User: On this target, a phenylalanine close to the end of the chain sits exposed beside a tyrosine and some leucines, with charged loops around them. How does a binder use a spot like that? The target is a DUF4136 domain-containing protein from Bacteroidota.
Target sequence: MKKTIVLLSFSALLVSGCSSSYLQNSSNVSQIKRSYDKILVVARAKDNLSRIKFEDQVVQDFATHGITAMSSMKVIKTESFSKEVTEKDIEKLRVKLVADGFSGVIITNLVNTEQYTDVIPGNTRTAYYPTRYGRFGSYYRAYPVTYWEPDQVKVGVKYTLESCLYDITIDQKDNLQWVGRFQVKDPSSLIKFIEKYSKELTEALLAENISQ
Starting binder, a 94-residue minibinder: MKLSELEQRFRNLFESEEDRQRFLESVEDHRLLIEFLRSLGDDDDDDDELREEAAFLRFFHQFKRKFPNNDEKMERELRELEREFRRRRRRRRQ

Computed backbone of the complex, before any changes:
């Protein structure tokens, strides 16, 4: 009885001061761990300053774990993220990247934004990862997701991001290696968001897909 | 209501210049974050402004916990914004 009361008090303190993890789900689509010669890091963002900050943080965290990576800022112009990029243009980019020594590309994209009330049940949408994202070219174009909100209480915003790692040296229909889905509730700071996201991304990849 | 309009609504309600500068720095960091997240998606959703308002309300509550003060004008204005937001949200549901 006394130990149970102490546990309840301790849990209450943790809830009031705790920050939850972003990583919701991941899938090691390749089902193996492997190494990559060089990984291109891509945030499909139309804002150059924030794109640079995000990509550089991921490259830095990868480097501290022995993963060779490069920011896409000098390789992919921000303007190429438009919906007008053809499949031919994407294949040309892939061939150039392979010729430049890249074997992997990791792309981060926003797949859902939703308003929620404090009483919205945790909405887990599982089972989409491996079958939806088998192609680099498909995810490079990205697609928007929208939703409708119910009423009332305190309202917040939840962002669902996906990071997808592709092996660009093999057939596009089978080149997805790993996918992680991250839920980010009510973030307030760009730098804290980038640091936490990059840390969790790096740790998940090392645990599941990338051998050192 | 866009984030720039939301910032303007509150920027002159601070009693001290120090608190005002903390707010402006925090709003700029929040703006960069929201712009980054929006730019990661193909953002042509009709509800984008309503989402920005919801995000700002949560940001402001977080800001007030980090930098507490007892500014009555700011509290009143925040409550007014919350009421306006609920009214706009109900309209979009019709």
């Amino acid at each position: 009885m006394k130990k149970t009361i102490v546990l309840l008090s301790f849990s209450a303190l943790l809830v009031s001061g705790c920050s939850s993890s972003y990583l919701q789900n991941s899938s090691n689509v390749s089902q193996i761990k492997r190494s990559y010669d060089k990984i291109l890091v891509v945030a499909r963002a139309k804002d150059n300053l924030s794109r640079i900050k995000f990509e550089d943080q991921v490259v830095q965290d990868f480097a501290t774990h022995g993963i060779t990576a490069m920011s896409s800022m000098k390789v992919i112009k921000t303007e190429s993220f438009s919906k007008e990029v053809t499949e031919k243009d994407i294949e040309k980019l892939r061939v150039k990247l392979v010729a430049d020594g890249f074997s992997g590309v990791i792309i981060t994209n926003l797949v859902n934004t939703e308003q929620y009330t404090d009483v919205i049940p945790g909405n887990t949408r599982t089972a989409y990862y491996p079958t939806r994202y088998g192609r680099f070219g498909s995810y490079y174009r990205a697609y928007p997701v929208t939703y409708w909100e119910p009423d009332q209480v305190k309202v917040g915003v939840k962002y669902t991001l996906e990071s997808c790692l592709y092996d660009i040296t093999i057939d596009q229909k089978d080149n997805l290696q790993w996918v992680g889905r991250f839920q980010v509730k009510d973030p307030s700071s760009l730098i804290k968001f980038i640091e936490k996201y990059s840390k969790e991304l790096t740790e998940a990849l090392l645990a599941e897909n990338i051998s050192q | 209501m866009k984030l720039s309009e939301l910032e303007q609504r509150f920027r002159n309600l601070f009693e001290s210049e120090e608190d005002r500068q903390r707010f402006l720095e925090s709003v700029e960091d929040h703006r960069l974050l929201i712009e980054f997240l929006r730019s990661l998606g193909d953002d042509d959703d009709d509800d984008d402004e309503l989402r920005e308002e919801a995000a700002f309300l949560r940001f402001f509550h977080q800001f007030k916990r980090k930098f507490p003060n007892n500014d009555e004008k700011m509290e009143r204005e925040l409550r007014e914004l919350e009421r306006e937001f609920r009214r706009r949200r109900r309209r979009r549901r019709q």

Model: That phenylalanine is the target's F193, and its neighbours include the target's Y159, L161 and L190. In the starting model, binder helix 2 lays L33, F36 and L37 against this patch. At one end of helix 2, D29 meets the target's S189; at the other, S39 and L40 meet the loop around K46. Helix 3 brings R58 to the target's acids D118 and D186. Nothing here was tested in the lab: the structures and every effect on binding are a model's predictions.

User: Start with F36W + S39N + R51S. What happens?

Model: In the reference, binder F36 packs on the target's A45, S50, F54, L190 and F193, S39 bonds through its side chain to the backbone of K46, and R51 lies on T113 and Q115. The variant is predicted to bind far more weakly, so the reference stays. The model finds no placement it trusts, so there are no new contacts to read. One possible reason is that W is bulkier than F in a packed spot, but the mutations came together.

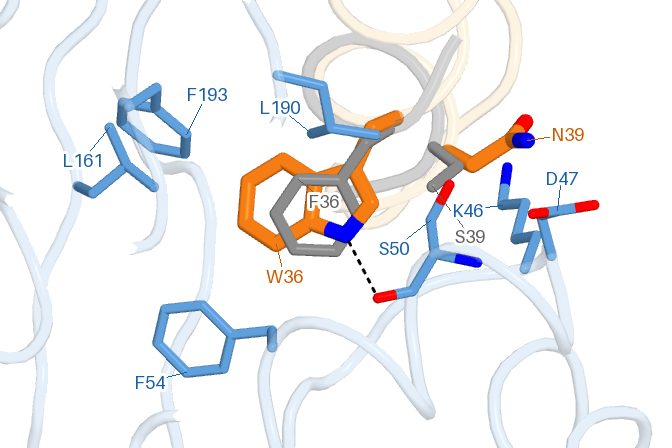
F36W and S39N on the binder, near the target's K46, F54, L190 and F193; old side chains are gray, new ones orange and target residues blue. Dashes in these pictures mark polar contacts in a single prediction; the discussion ignores those that don't recur across predictions.

User: And S39A + L40M, on the same reference?

Model: S39 holds the backbone of the target's K46, while L40 packs on A43, R44, A45 and L110. Predicted binding again drops by a large margin, and the reference is unchanged. No trustworthy pose comes out here either. A cannot make the side-chain hydrogen bond that S makes, which may contribute; the share due to L40M can't be separated.

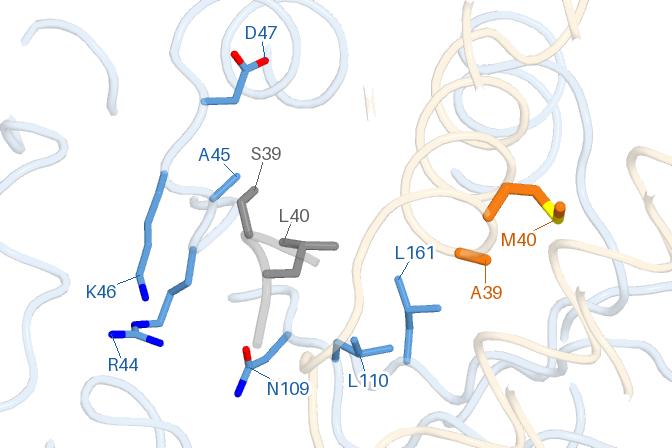
S39A and L40M, with the variant laid onto the earlier design's pose, near the target's K46, D47, L110 and L161.

User: Now L37M + R79Q.

Model: Binder L37 packs on the target's Y159, L161 and F193; R79, on helix 4, has no steady contact. This variant is predicted to bind more tightly, and it becomes the reference. M37 touches the same residues as L37 did, and Q79 only grazes Q152. Nearby, H30 now rests on S188 and the backbone of S39 pairs with that of K46. M is more flexible than L and may settle better against the rings, though the contacts alone don't prove it.

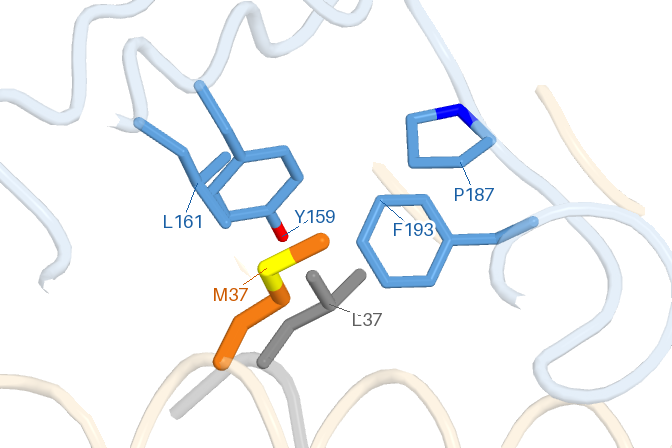
L37M on binder helix 2, beside the target's Y159, L161 and F193.

User: Next, D29N + E82R, both on the new reference.

Model: D29 bonds to the target's S189 and, through its side chain, to the backbone of L190 and I191. E82 forms a salt bridge with K154. With both changed, the variant is predicted to bind much more weakly, and the reference holds. N29 keeps its packing on S189 but loses those side-chain bonds, R82 reaches the backbone of V153 instead, and the whole pose shifts. Putting a positive R near the positive K154 is a likely cost, with D29N possibly adding to it.

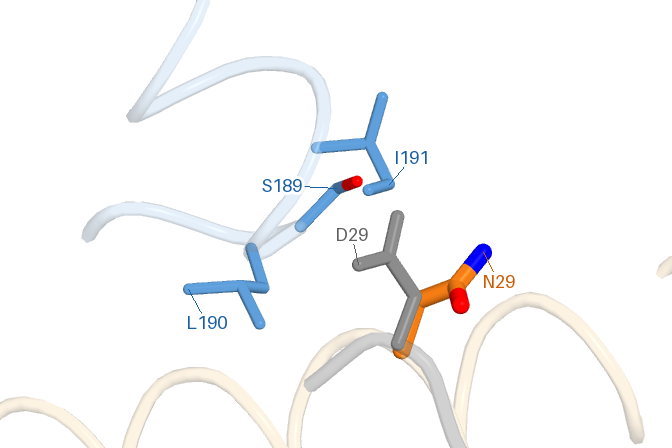
D29N at the binder's helix 2, facing the target's S189, L190 and I191.

User: What if position 37 goes back, as M37L + R58S?

Model: M37 packs on Y159, L161 and F193. R58 makes salt bridges with the target's D118 and D186 and a hydrogen bond with Y116. The variant is predicted to bind far more weakly and is dropped. L37 still touches the same residues, while S58 bonds only to the backbone of P187, in a shifted pose. Loss of the positive charge between two acids is the plainer explanation, but the pair was changed together.

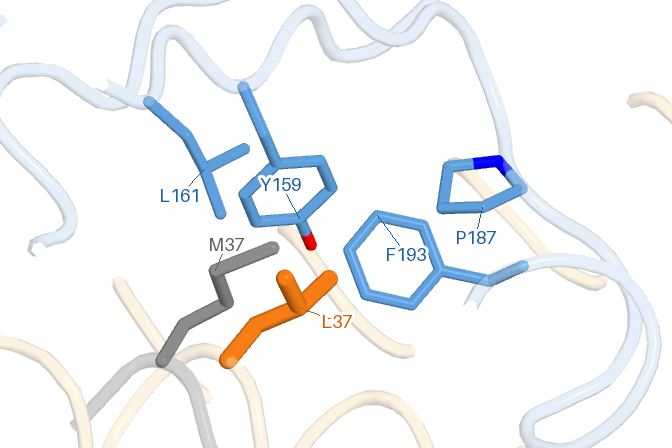
M37L on the binder, beside the target's Y159, L161, P187 and F193.

User: H30P + M37L + L40M?

Model: H30 packs on the target's S188 and bonds to its backbone, M37 sits on Y159, L161 and F193, and L40 covers R44, A45 and L110. A large loss is predicted, leaving the reference as it was, and the model has no reliable pose to offer. P tends to disrupt a helix, and position 30 lies in helix 2, so H30P is a reasonable suspect, though not an isolated one.

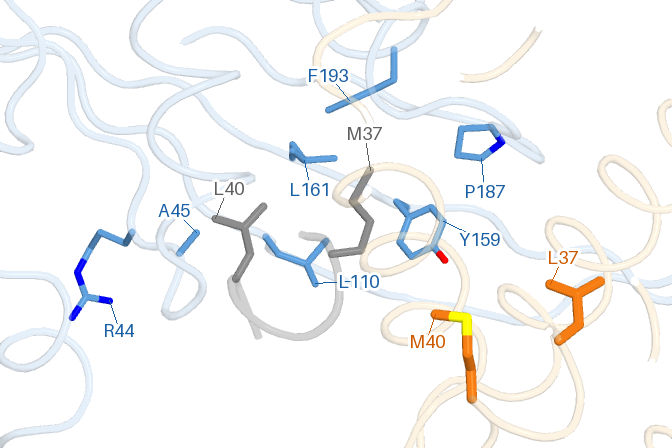
M37L and L40M, with the variant laid onto the earlier design's pose, near the target's A45, L110, Y159 and F193.

User: Try D29E + R58S.

Model: These are the D29 that bonds around S189 and L190, and the R58 that pairs with D118 and D186. The variant is predicted to bind more weakly, though the drop is not among the largest, and the reference remains. E29 keeps its bond to S189 but not the side-chain bonds to the backbone of L190 and I191. S58 is left only grazing V157, D186 and P187. Here too, the lost charge of R58 may matter, alongside the longer acid at 29.

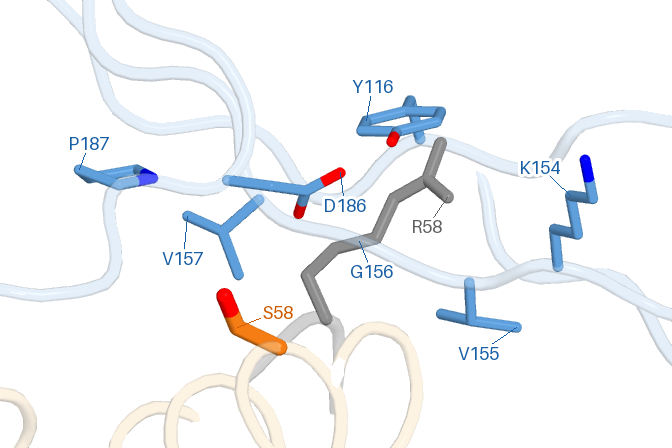
R58S on binder helix 3, near the target's Y116, V155, D186 and P187.

User: F59L + E82N?

Model: F59 packs on the target's S188, and E82 is the salt-bridge partner of K154. The variant is predicted to bind much more weakly, so nothing carries forward. Neither new residue has a steady contact, and binder F85 also comes off V155 as the pose moves. N carries no charge to pair with K154, and L59 no longer reaches S188; either could contribute.

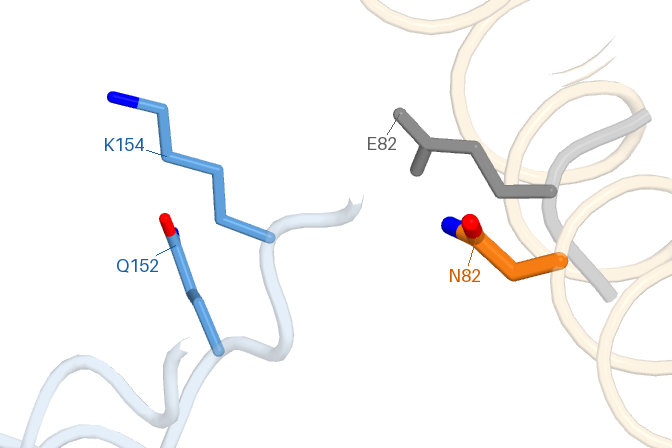
E82N on binder helix 4, near the target's Q152 and K154.

User: And L33Y + Q62L?

Model: L33 packs on the target's P187, S189, L190 and F193. Q62 hydrogen-bonds to S188 and to the backbone of D186. Predicted binding falls a long way, and the reference survives. Y33 gains Y159 and V184 but loses S189, while L62 merely packs on D186. The pose shifts and D29 loses its hydrogen bond to S189. Y is larger and more polar than L, which may force the shift; L62 also gives up Q's hydrogen bonding.

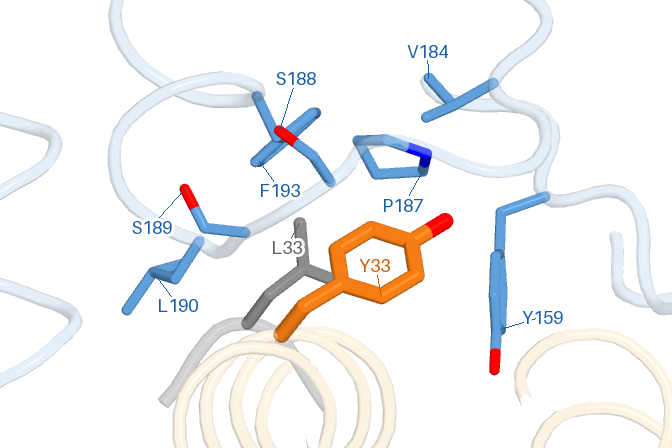
L33Y on the binder, near the target's Y159, V184, L190 and F193.

User: What about L33V + R58K + E82D?

Model: The old residues are the L33 that packs on L190 and F193, the R58 that pairs with D118 and D186, and the E82 that pairs with K154. The variant is predicted to bind more weakly, and it is set aside. V33 keeps the old contacts and adds S188, and K58 keeps all of R58's partners. D82, however, has no steady contact. An acid with a shorter side chain may not reach K154, though the other two mutations can't be ruled out.

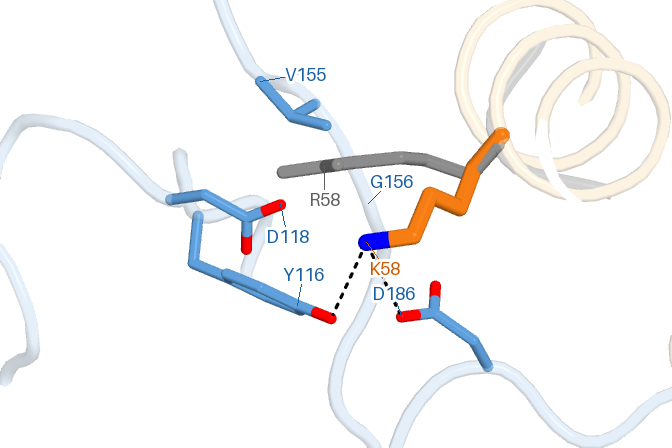
R58K, with the old binder laid onto the new pose, near the target's Y116, D118 and D186.

User: I34T + Q79L + R93F, then?

Model: These sit at the margins: I34 only brushes the target's Y159, Q79 brushes Q152, and R93 has no steady contact. Even so, the variant is predicted to bind more weakly, and the reference stays in place. T34 still brushes Y159, while L79 and F93 touch nothing steadily. Elsewhere H30 and F59 come off S188, and E82 loses its salt bridge with K154. The contacts don't show which mutation is responsible.

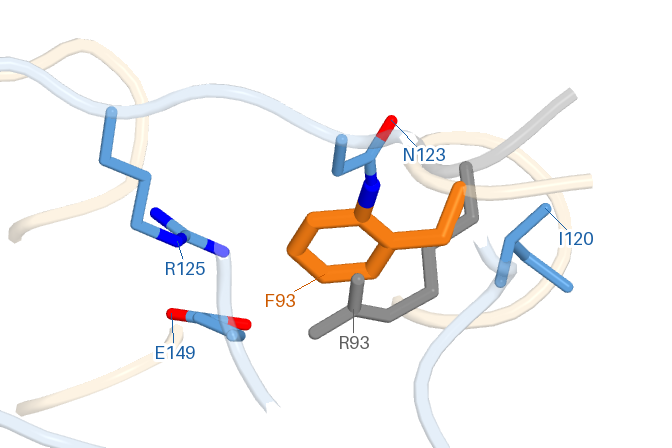
R93F, with the old binder laid onto the new pose, near the target's I120, N123, R125 and E149.

User: L32Q + L40F + F59N?

Model: L32 packs on the target's L190, L40 on R44, A45 and L110, and F59 on S188. This one is predicted to bind more weakly, and the reference is kept. F40 actually spreads further, reaching A43, N109 and L161. Q32 stays on L190, but N59 barely meets S188, and R51 leaves T113 and Q115 as the pose shifts. Polar Q is a poorer match than L for L190, which may be part of the predicted loss.

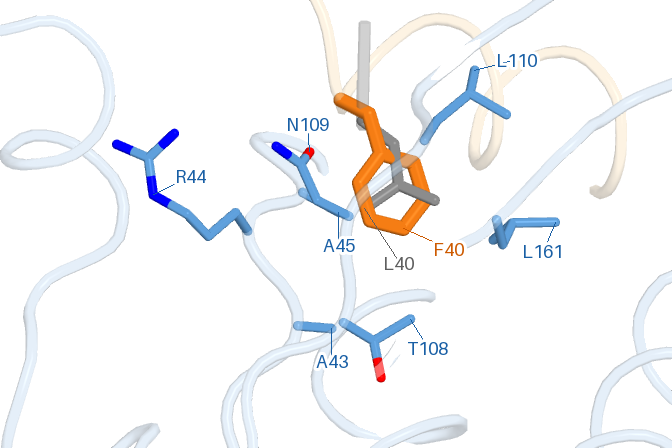
L40F on the binder, near the target's A43, A45, N109, L110 and L161.

User: Now H30L + L40M.

Model: H30 packs on S188 and bonds to its backbone; L40 packs on R44, A45 and L110. Together these mutations are predicted to bind more tightly, and the variant becomes the new reference. L30 still packs on S188, now with a backbone-to-backbone bond, and M40 extends to T108, N109 and L161. That happens even though D29 loses its side-chain hydrogen bonds to S189 and L190. The long, flexible M may fill its spot better than L, but H30L shares any credit.

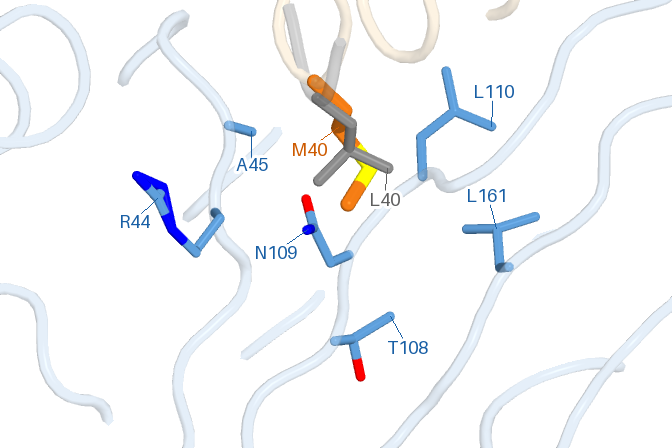
L40M on binder helix 2, near the target's A45, T108, N109, L110 and L161.

User: D29N + M37Q + R58I, on that one?

Model: In this reference D29 packs on S189, M37 on Y159 and F193, and R58 pairs with D186. The variant is predicted to bind far more weakly and goes no further; the model can't place it with confidence. Q is more polar than M against those aromatic rings, and I brings no charge to D186, so either could hurt.

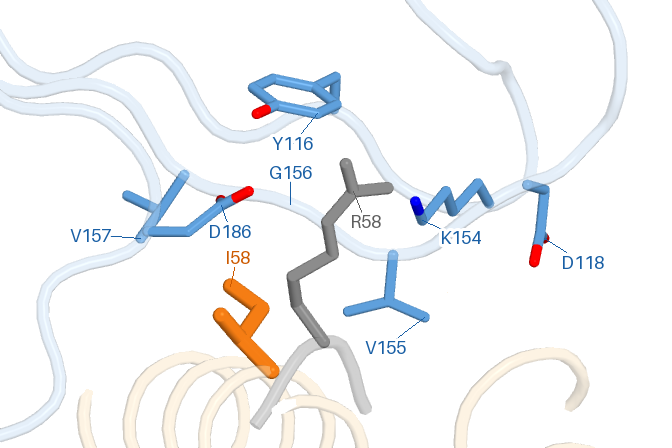
R58I on binder helix 3, near the target's Y116, D118, V155 and D186.

User: And R58A + H61R + F85Y?

Model: R58 pairs with and packs on D186, H61 has no steady contact, and F85 packs on V155. This variant is predicted to bind more tightly, and it replaces the reference. A58 still packs on D186 without the salt bridge. R61 packs on K154 and bonds to the backbone of V153, and Y85 keeps V155 while adding a hydrogen bond to Q115. Those new polar contacts may repay the lost charge pair, though no mutation was tried alone.

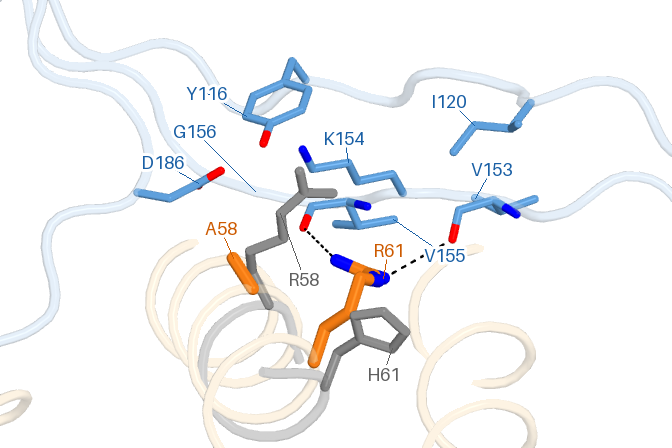
R58A and H61R on binder helix 3, near the target's V153, K154, V155 and D186.

User: So which sequence is the overall best?

Model: The current reference, which carries L37M, R79Q, H30L, L40M, R58A, H61R and F85Y. It is predicted to bind far more tightly than the starting design, in a pose the model is confident about.
Final binder: MKLSELEQRFRNLFESEEDRQRFLESVEDLRLLIEFMRSMGDDDDDDDELREEAAFLAFFRQFKRKFPNNDEKMERELQELEREYRRRRRRRRQ

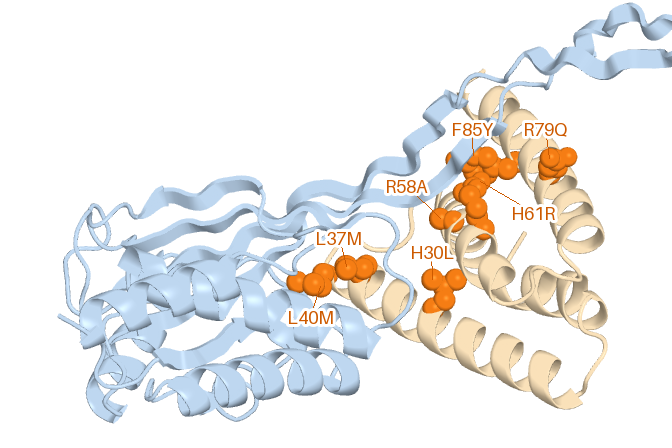
The whole final complex, with the target pale blue, the binder pale orange and the side chains that differ from the start as orange spheres.

User: What does this target want from a binder, then?

Model: The predictions favor a greasy helix 2 against the target's L190, F193 and Y159. L33 and F36 stay as they began, and every variant changing them is predicted to bind more weakly. M is favored at position 37; when L or Q replaces it, the variants are predicted to do worse. M is also favored at 40, but only alongside H30L, since the variants pairing it with S39A or H30P are predicted to do far worse. At 30, L is favored and P is best avoided.

Around that core, the predictions favor keeping S39 on the K46 loop and D29 beside S189, although D29's side-chain hydrogen bonds seem dispensable. E82 looks worth keeping near K154: R, N and D all come with predicted losses, and only R reverses the charge.

Position 58 needs the most care. S, K and I appear only in variants predicted to bind more weakly, yet A is accepted when R61 and Y85 arrive with it, so a positive charge there doesn't seem essential. R61 along the V153 and K154 strand and Y85 by Q115 and V155 look favorable as a set. Because all these mutations came in groups, each lesson is a lead to test singly, not a settled rule.